Mutating a minibinder against YbgC

The target is the acyl-CoA thioester hydrolase YbgC from Oceanospirillales.

Target sequence: MADRVFNWPVRVYYEDTDAGGIVYYVNYLKFMERARTEYLRSLGFDQQALMHDGILFVVRNTAIEYLKPARLDDALDVTVSLSRRGRAGFDMVQSIWRDGEELCKSRVSIACVSANSLKPVGLPVNIRQAMLLSSQDAPSDA

Starting binder: MKIYIFEKDGRPRVLVELDDGTEITFSSPADFKRFVAQTVEFFRRGGSHLSALSSLLDNPEELRRAAREFVRSS

A model of the two together, with the target as the first chain:
Amino acid sequence: MADRVFNWPVRVYYEDTDAGGIVYYVNYLKFMERARTEYLRSLGFDQQALMHDGILFVVRNTAIEYLKPARLDDALDVTVSLSRRGRAGFDMVQSIWRDGEELCKSRVSIACVSANSLKPVGLPVNIRQAMLLSSQDAPSDA
Amino acid sequence: MKIYIFEKDGRPRVLVELDDGTEITFSSPADFKRFVAQTVEFFRRGGSHLSALSSLLDNPEELRRAAREFVRSS
């Protein structure tokens, strides 16, 4: 495995939780989306700028395994790593951790689409190249 | 939506499979019961999420029934 794991911290706030202080399980997806956005930003790609350039990344589907609940005021680490690079998309593996304990793990399938038509388009070369470099210089053939 | 209760490694688990291929898995009946209750509440409050998860509300009684079955099978 040549891909580097990106980490993004999330503090659980009151708004994230139900009346008992347990994070709504659907909000784990929100935390994972923020981490993916920050991963792209760390590579130099701003989602709004990409949209101006005619590119959107959309989630096709996900596989989520919920292991343990997150609670109010938890300090979470949300991880991102690439698991597959395709011509018009990519897959990521993500986990949510609390103090070394895994609370949730997922795989997300992402399509690269035209912002105007929402039809699939090829992943831009500069983005593909930045993803390769962040995964320790080993080439990945698809 | 399809819901399966099955064994993995000698322990019961639940899988919710959505029409777009999204898969949601729990190994704790208490956590799944909480997930069902929370999800209905969250979307009733107008929560904004990935559209694929909104299909969980197409048949909330099916989710509730599965939660009861998962608790009983554990």

All structures and binding changes here come from computational predictions for each variant, not from measurements.

Step 1. Problem: The binder changes isoleucine 24 to methionine and glycine 46 to phenylalanine. Ile24 rests against target Tyr66, while Gly46 has no steady contact. Would this variant be predicted to lose grip? Solution: Yes, its grip would loosen sharply, so the starting design remains the baseline. Met24 touches target Ile64 as well as Tyr66, but Phe46 finds no partner, and binder Glu41 now sits near target Asp18. Repulsion between those acids may contribute.

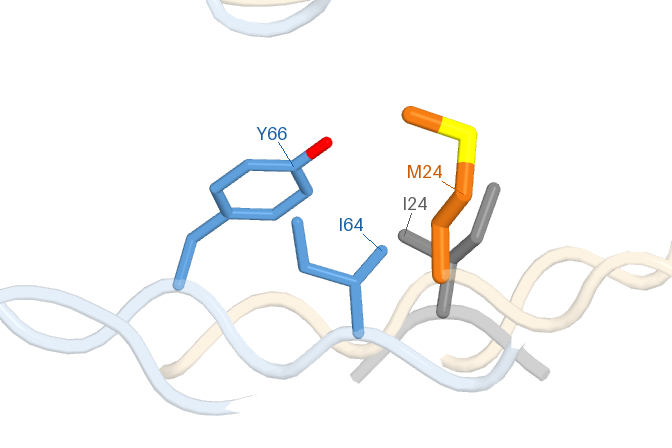
Isoleucine 24 to methionine beside target Ile64 and Tyr66, with the old side chain gray, the new one orange and target residues blue. These views use one predicted model apiece and draw its polar contacts as dashes; the text goes by what most predictions agree on, which may be fewer bonds.

Step 2. Problem: The binder changes aspartate 20 to tyrosine, threonine 25 to tyrosine, phenylalanine 35 to valine and leucine 53 to aspartate. In order, the originals graze target Arg60 and Asn61, pair backbones with Ile64 and Tyr66, touch Tyr25, and cover Val26 and Leu29. Is predicted binding up, down or flat? Solution: Far down, and the baseline stays. No reliable pose emerges, perhaps because one hydrophobic contact shrinks and another becomes charged.

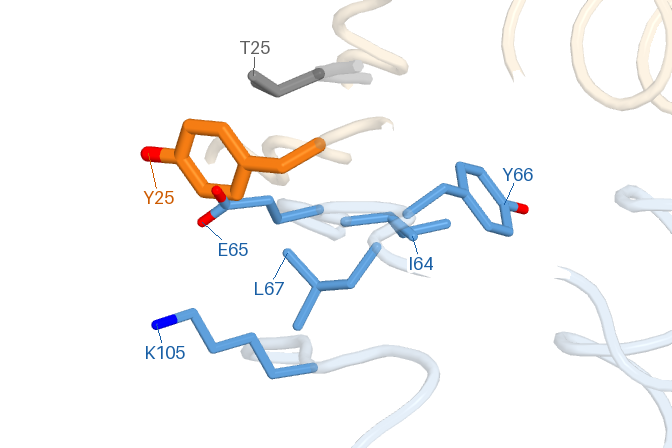
Threonine 25 to tyrosine, overlaid on the earlier pose near target Ile64, Glu65 and Tyr66.

Step 3. Problem: The binder changes phenylalanine 26 to threonine, arginine 34 to methionine, threonine 39 to tyrosine and phenylalanine 42 to leucine. Phe26 touches target Tyr25 and Tyr66, Arg34 meets Ile22 and Tyr25, Thr39 grazes Val26, and Phe42 covers Tyr24, Val26 and Asn27. Does this damage the modelled interface? Solution: Yes, predicted binding suffers badly, and the mutations are dropped. The binder's placement becomes uncertain, plausibly because two aromatic rings leave the interface.

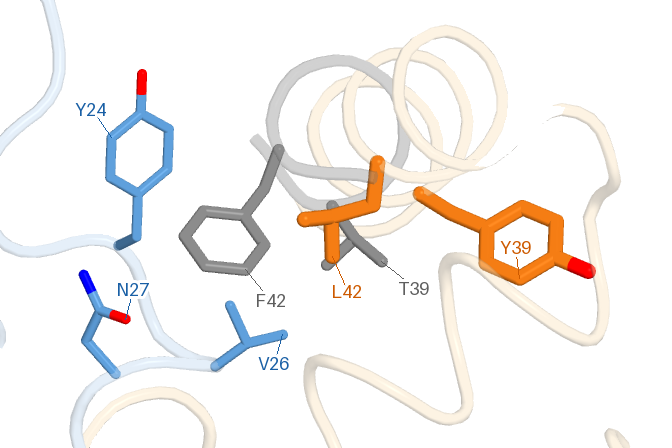
Phenylalanine 42 to leucine and threonine 39 to tyrosine, overlaid on the earlier pose near target Tyr24, Val26 and Asn27.

Step 4. Problem: The binder changes serine 27 to histidine and phenylalanine 35 to tyrosine. Ser27 brushes target Tyr66, and Phe35 leans on target Tyr25. Would the modelled grip loosen? Solution: Yes, greatly, so neither is kept. There is no dependable pose. Position 35 may lack room for a hydroxyl, though the histidine could equally be responsible.

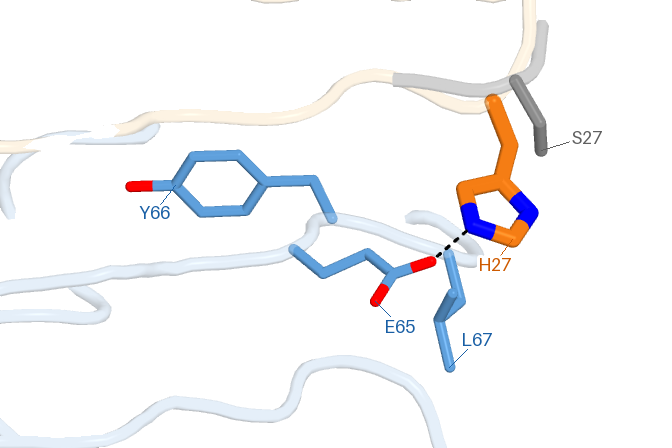
Serine 27 to histidine beside target Glu65, Tyr66 and Leu67.

Step 5. Problem: The binder changes aspartate 20 to glutamate, threonine 25 to arginine, phenylalanine 35 to alanine and glutamate 41 to aspartate. Thr25 lies along target Ile64 to Tyr66 and Phe35 meets Tyr25, while Asp20 skims Arg60 and Asn61, and Glu41 skims Tyr24. Up, down or flat for computed binding? Solution: Steeply down, leaving the baseline unchanged. The pose is unresolved. Losing the Phe35 ring is one plausible cause among the four mutations.

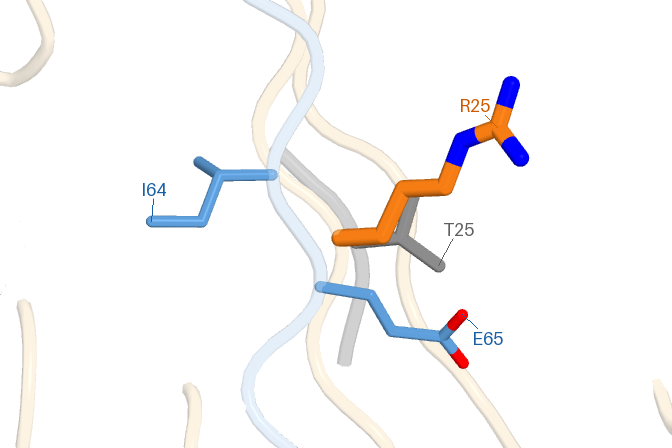
Threonine 25 to arginine beside target Ile64 and Glu65.

Step 6. Problem: The binder changes lysine 8 to glutamate, serine 27 to valine and alanine 37 to tryptophan. Only Ser27 reaches the target, brushing Tyr66. Is the interface expected to suffer? Solution: No, predicted binding benefits, and all three enter the baseline. Val27 settles against target Glu65 and Leu67, Trp37 lies against target Asp18, and Glu8 has no steady contact. Binder Arg34 also gains a salt bridge to Asp18. Broader packing and the new charge pair probably help.

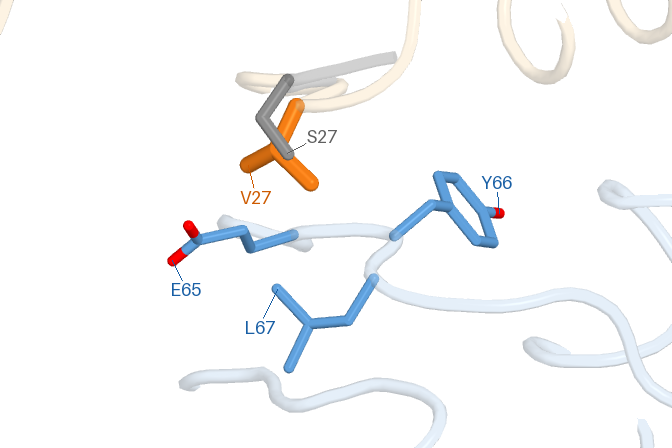
Serine 27 to valine beside target Glu65, Tyr66 and Leu67.

Step 7. Problem: The binder changes glutamate 23 to leucine, arginine 34 to aspartate and phenylalanine 42 to valine. Glu23 pairs backbones with target Thr62 and Ile64, Arg34 bridges to Asp18 and touches Ile22 and Tyr25, and Phe42 meets Tyr24. Would this variant lose predicted grip? Solution: Yes, a great deal, so it is discarded. The binder cannot be placed reliably. An acid facing target Asp18 likely turns attraction into repulsion, and valine offers less surface than a ring.

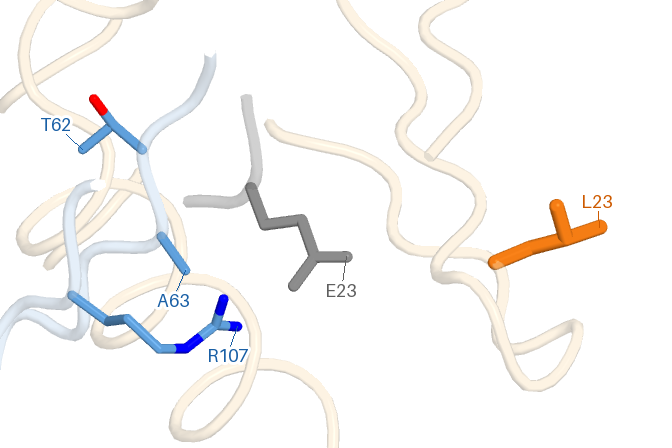
Glutamate 23 to leucine, overlaid on the earlier pose near target Thr62, Ala63 and Arg107.

Step 8. Problem: The binder changes phenylalanine 42 to tyrosine and proline 60 to isoleucine. Phe42 touches target Tyr24, and Pro60 has no steady contact. Does predicted binding go up, go down or stay flat? Solution: Up, and both join the baseline. Tyr42 covers target Tyr24 and Val26, and binder Glu41 gains a hydrogen bond to Tyr24. Ile60 stays off the interface, but replacing proline might steady its helix, so either mutation could matter.

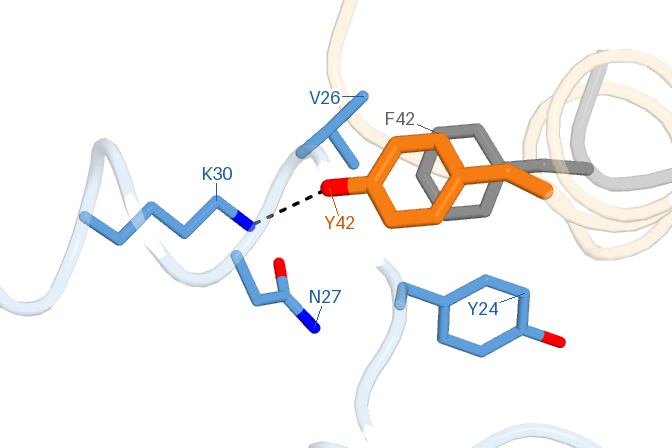
Phenylalanine 42 to tyrosine beside target Tyr24, Val26, Asn27 and Lys30.

Step 9. Problem: The binder changes glutamate 23 to leucine, isoleucine 24 to leucine, aspartate 31 to alanine and glutamine 38 to serine. The first two line the target strand from Thr62 to Tyr66, and Asp31 grazes Tyr25 and the Leu67 loop. Gln38 hydrogen-bonds to target Asp18 and the backbones of Val23 and Tyr25. Does this harm the computed interface? Solution: Yes, predicted binding suffers severely, and the baseline stands. Of those Gln38 bonds, Ser38 keeps only the one to Tyr25, probably because it is too short. The strand pairing also shifts, Leu24 misses target Tyr66, and binder Arg34 loses its salt bridge.

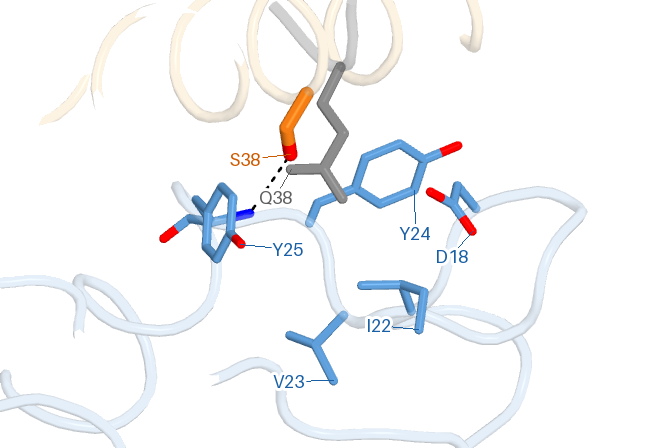
Glutamine 38 to serine beside target Asp18, Val23, Tyr24 and Tyr25.

Step 10. Problem: The binder changes arginine 13 to lysine, glutamate 41 to aspartate, alanine 52 to isoleucine and leucine 53 to isoleucine. Arg13 grazes target Glu65, Glu41 bonds to Tyr24 close to Asp18, Ala52 has no steady contact, and Leu53 touches Val26. Would the predicted grip weaken? Solution: No, it would tighten, making this the baseline. Lys13 forms a salt bridge with target Glu65, Ile52 reaches Leu29, and Ile53 retains Val26. The shorter Asp41 holds Tyr24 without crowding Asp18, which may ease repulsion, though no mutation can be credited alone.

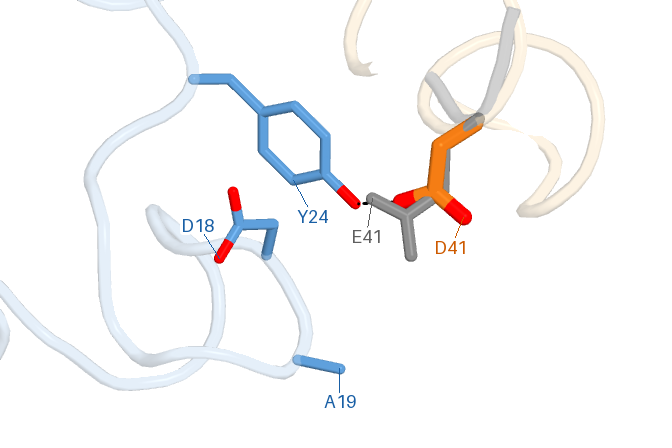
Glutamate 41 to aspartate beside target Asp18, Ala19 and Tyr24.

Step 11. Problem: The binder changes phenylalanine 26 to proline, aspartate 31 to phenylalanine, arginine 34 to asparagine and isoleucine 53 to lysine. Phe26 touches target Tyr25 and Tyr66, Asp31 meets Tyr25, Arg34 engages Asp18 and Ile22, and Ile53 rests on Val26. Is modelled binding up, down or flat? Solution: Far down, so nothing carries forward. No trustworthy pose remains. Proline likely disrupts the binder's strand, and neutral asparagine cannot form a salt bridge.

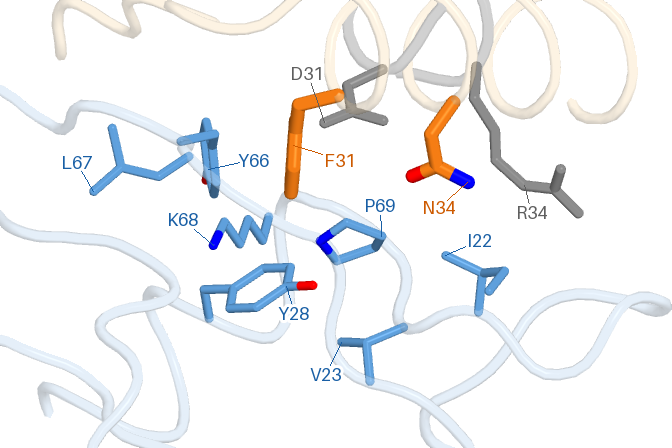
Aspartate 31 to phenylalanine and arginine 34 to asparagine near target Ile22, Val23 and Tyr66 through Pro69.

Step 12. Problem: The binder changes tyrosine 4 to valine and threonine 39 to isoleucine. Neither steadily contacts the target in the baseline. Is the interface predicted to be damaged? Solution: Yes, expected binding falls heavily, and both are dropped. Ile39 just reaches target Val26, while binder Val27 and Asp31 slip off target Glu65 and Tyr25, respectively. These small shifts do not explain so large a loss.

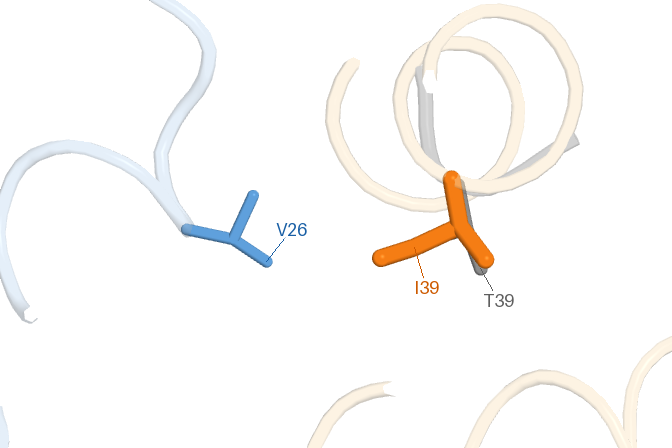
Threonine 39 to isoleucine beside target Val26.

Step 13. Problem: The binder changes tyrosine 42 to phenylalanine and isoleucine 53 to leucine. In this baseline, Tyr42 covers target Tyr24 and Val26 and hydrogen-bonds to Asn27 and Lys30, while Ile53 touches Val26. Would the computed grip loosen? Solution: No, it stays about the same, and the baseline is retained. Phe42 keeps the packing without the bonds, Leu53 loses steady contact, and binder Arg45 loses its bond to target Tyr24. This suggests that the ring matters more than its hydroxyl.

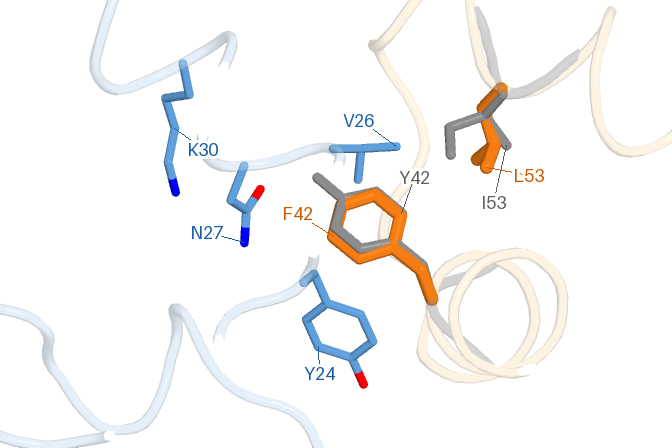
Tyrosine 42 to phenylalanine and isoleucine 53 to leucine near target Tyr24, Val26, Asn27 and Lys30.

Step 14. Problem: The binder changes isoleucine 24 to phenylalanine, glutamine 38 to isoleucine, aspartate 41 to methionine and isoleucine 52 to phenylalanine. Ile24 touches target Ile64 and Tyr66, Gln38 bonds to Asp18, Val23 and Tyr25, Asp41 bonds to Tyr24, and Ile52 meets Leu29. Up, down or flat for predicted binding? Solution: Sharply down, and the variant is set aside. Its pose is uncertain, possibly because hydrophobic side chains at 38 and 41 cannot replace those hydrogen bonds.

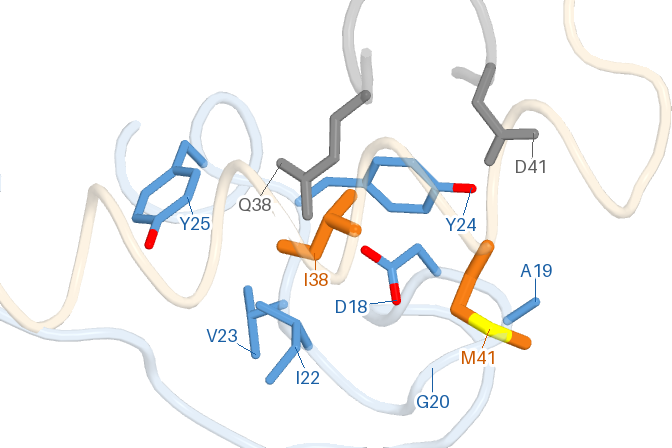
Glutamine 38 to isoleucine and aspartate 41 to methionine, overlaid on the earlier pose near target Asp18, Val23, Tyr24 and Tyr25.

Step 15. Problem: The binder changes threonine 25 to lysine and arginine 34 to histidine. Thr25 pairs backbones with target Ile64 and Tyr66 and touches Glu65, while Arg34 bridges to Asp18 and touches Ile22. Does the modelled interface suffer? Solution: Yes, predicted binding weakens, so the baseline stays. Lys25 preserves the strand contacts, but His34 trades the salt bridge for a hydrogen bond. Binder Glu8 also approaches target Glu65, so poorer charge matching may be responsible.

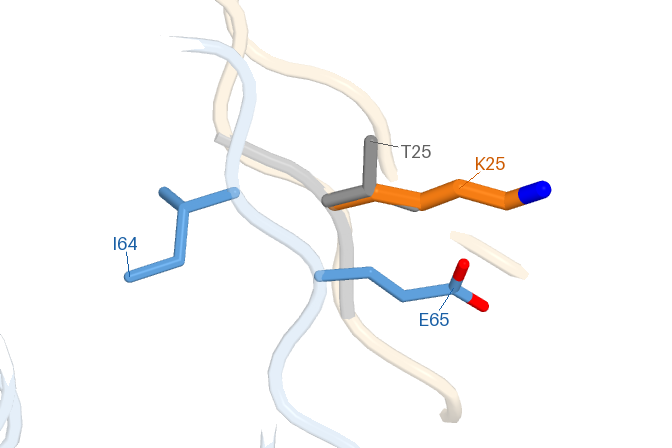
Threonine 25 to lysine beside target Ile64 and Glu65.

Step 16. Problem: The binder changes aspartate 41 to leucine and isoleucine 53 to alanine. Asp41 hydrogen-bonds to target Tyr24, and Ile53 rests on target Val26. Would this variant be expected to lose grip? Solution: Yes, its predicted grip loosens, and neither is kept. Leu41 only skims Tyr24, and Ala53 falls short of Val26. These losses apparently outweigh some extra packing by binder Gln38.

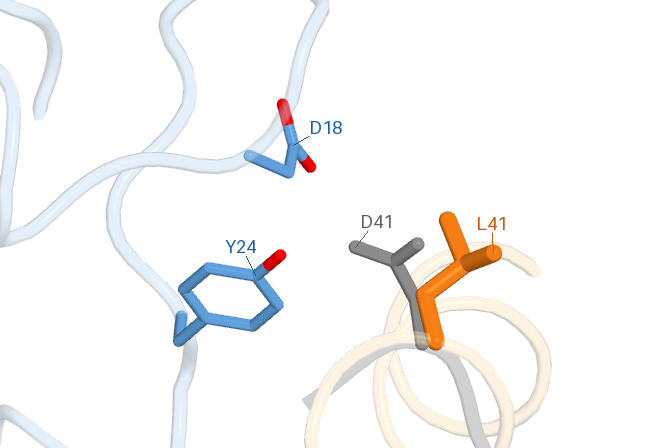
Aspartate 41 to leucine beside target Asp18 and Tyr24.

Step 17. Problem: The binder changes threonine 25 to serine, phenylalanine 35 to arginine, arginine 45 to glutamate and leucine 50 to phenylalanine. Thr25 lines target Ile64 to Tyr66, Phe35 meets Tyr25, Arg45 bonds to Tyr24 and the Thr17 backbone, and Leu50 grazes Lys30. Is computed binding up, down or flat? Solution: Far down, and the baseline holds. No convincing pose appears. A charge in place of Phe35 and a reversed charge at 45 are both plausible causes.

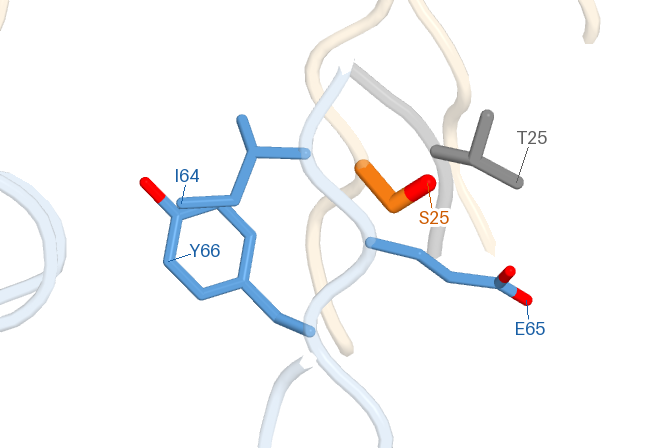
Threonine 25 to serine beside target Ile64, Glu65 and Tyr66.

The best design is the baseline from step 10, which also carries the mutations from steps 6 and 8. It has a confidently modelled interface and is predicted to bind far better than the start.

Final binder: MKIYIFEEDGRPKVLVELDDGTEITFVSPADFKRFVWQTVDYFRRGGSHLSIISSLLDNIEELRRAAREFVRSS

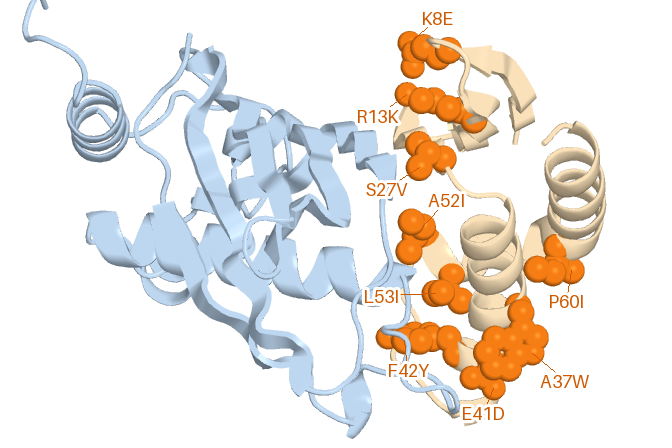
The final complex, with the target pale blue, the binder pale orange and side chains that differ from the start as orange spheres.

The predictions favor a binder that grips both a strand and a helix of this target. Binder positions 23 and 25 pair backbones with target Thr62, Ile64 and Tyr66. Hydrophobic Ile24, Phe26 and Val27 pack along that edge, Phe26 and Phe35 set their rings against target Tyr25, and a positive Lys13 meets target Glu65.

Around target Asp18 and Tyr24, the predictions favor mostly polar binder residues: arginines at 34 and 45, a glutamine at 38 long enough to reach the target backbone, and a short acid at 41, with Trp37 packing alongside. Position 42 suits an aromatic ring, with or without a hydroxyl, and branched hydrophobic residues at 52 and 53 cover target Leu29 and Val26.

The predictions disfavor removing the interface rings, Arg34 or the hydrogen bonds at 38 and 41, and every variant that replaces Ile24 or Phe35 fares much worse. Because each step combines mutations, these preferences for individual positions remain inferences.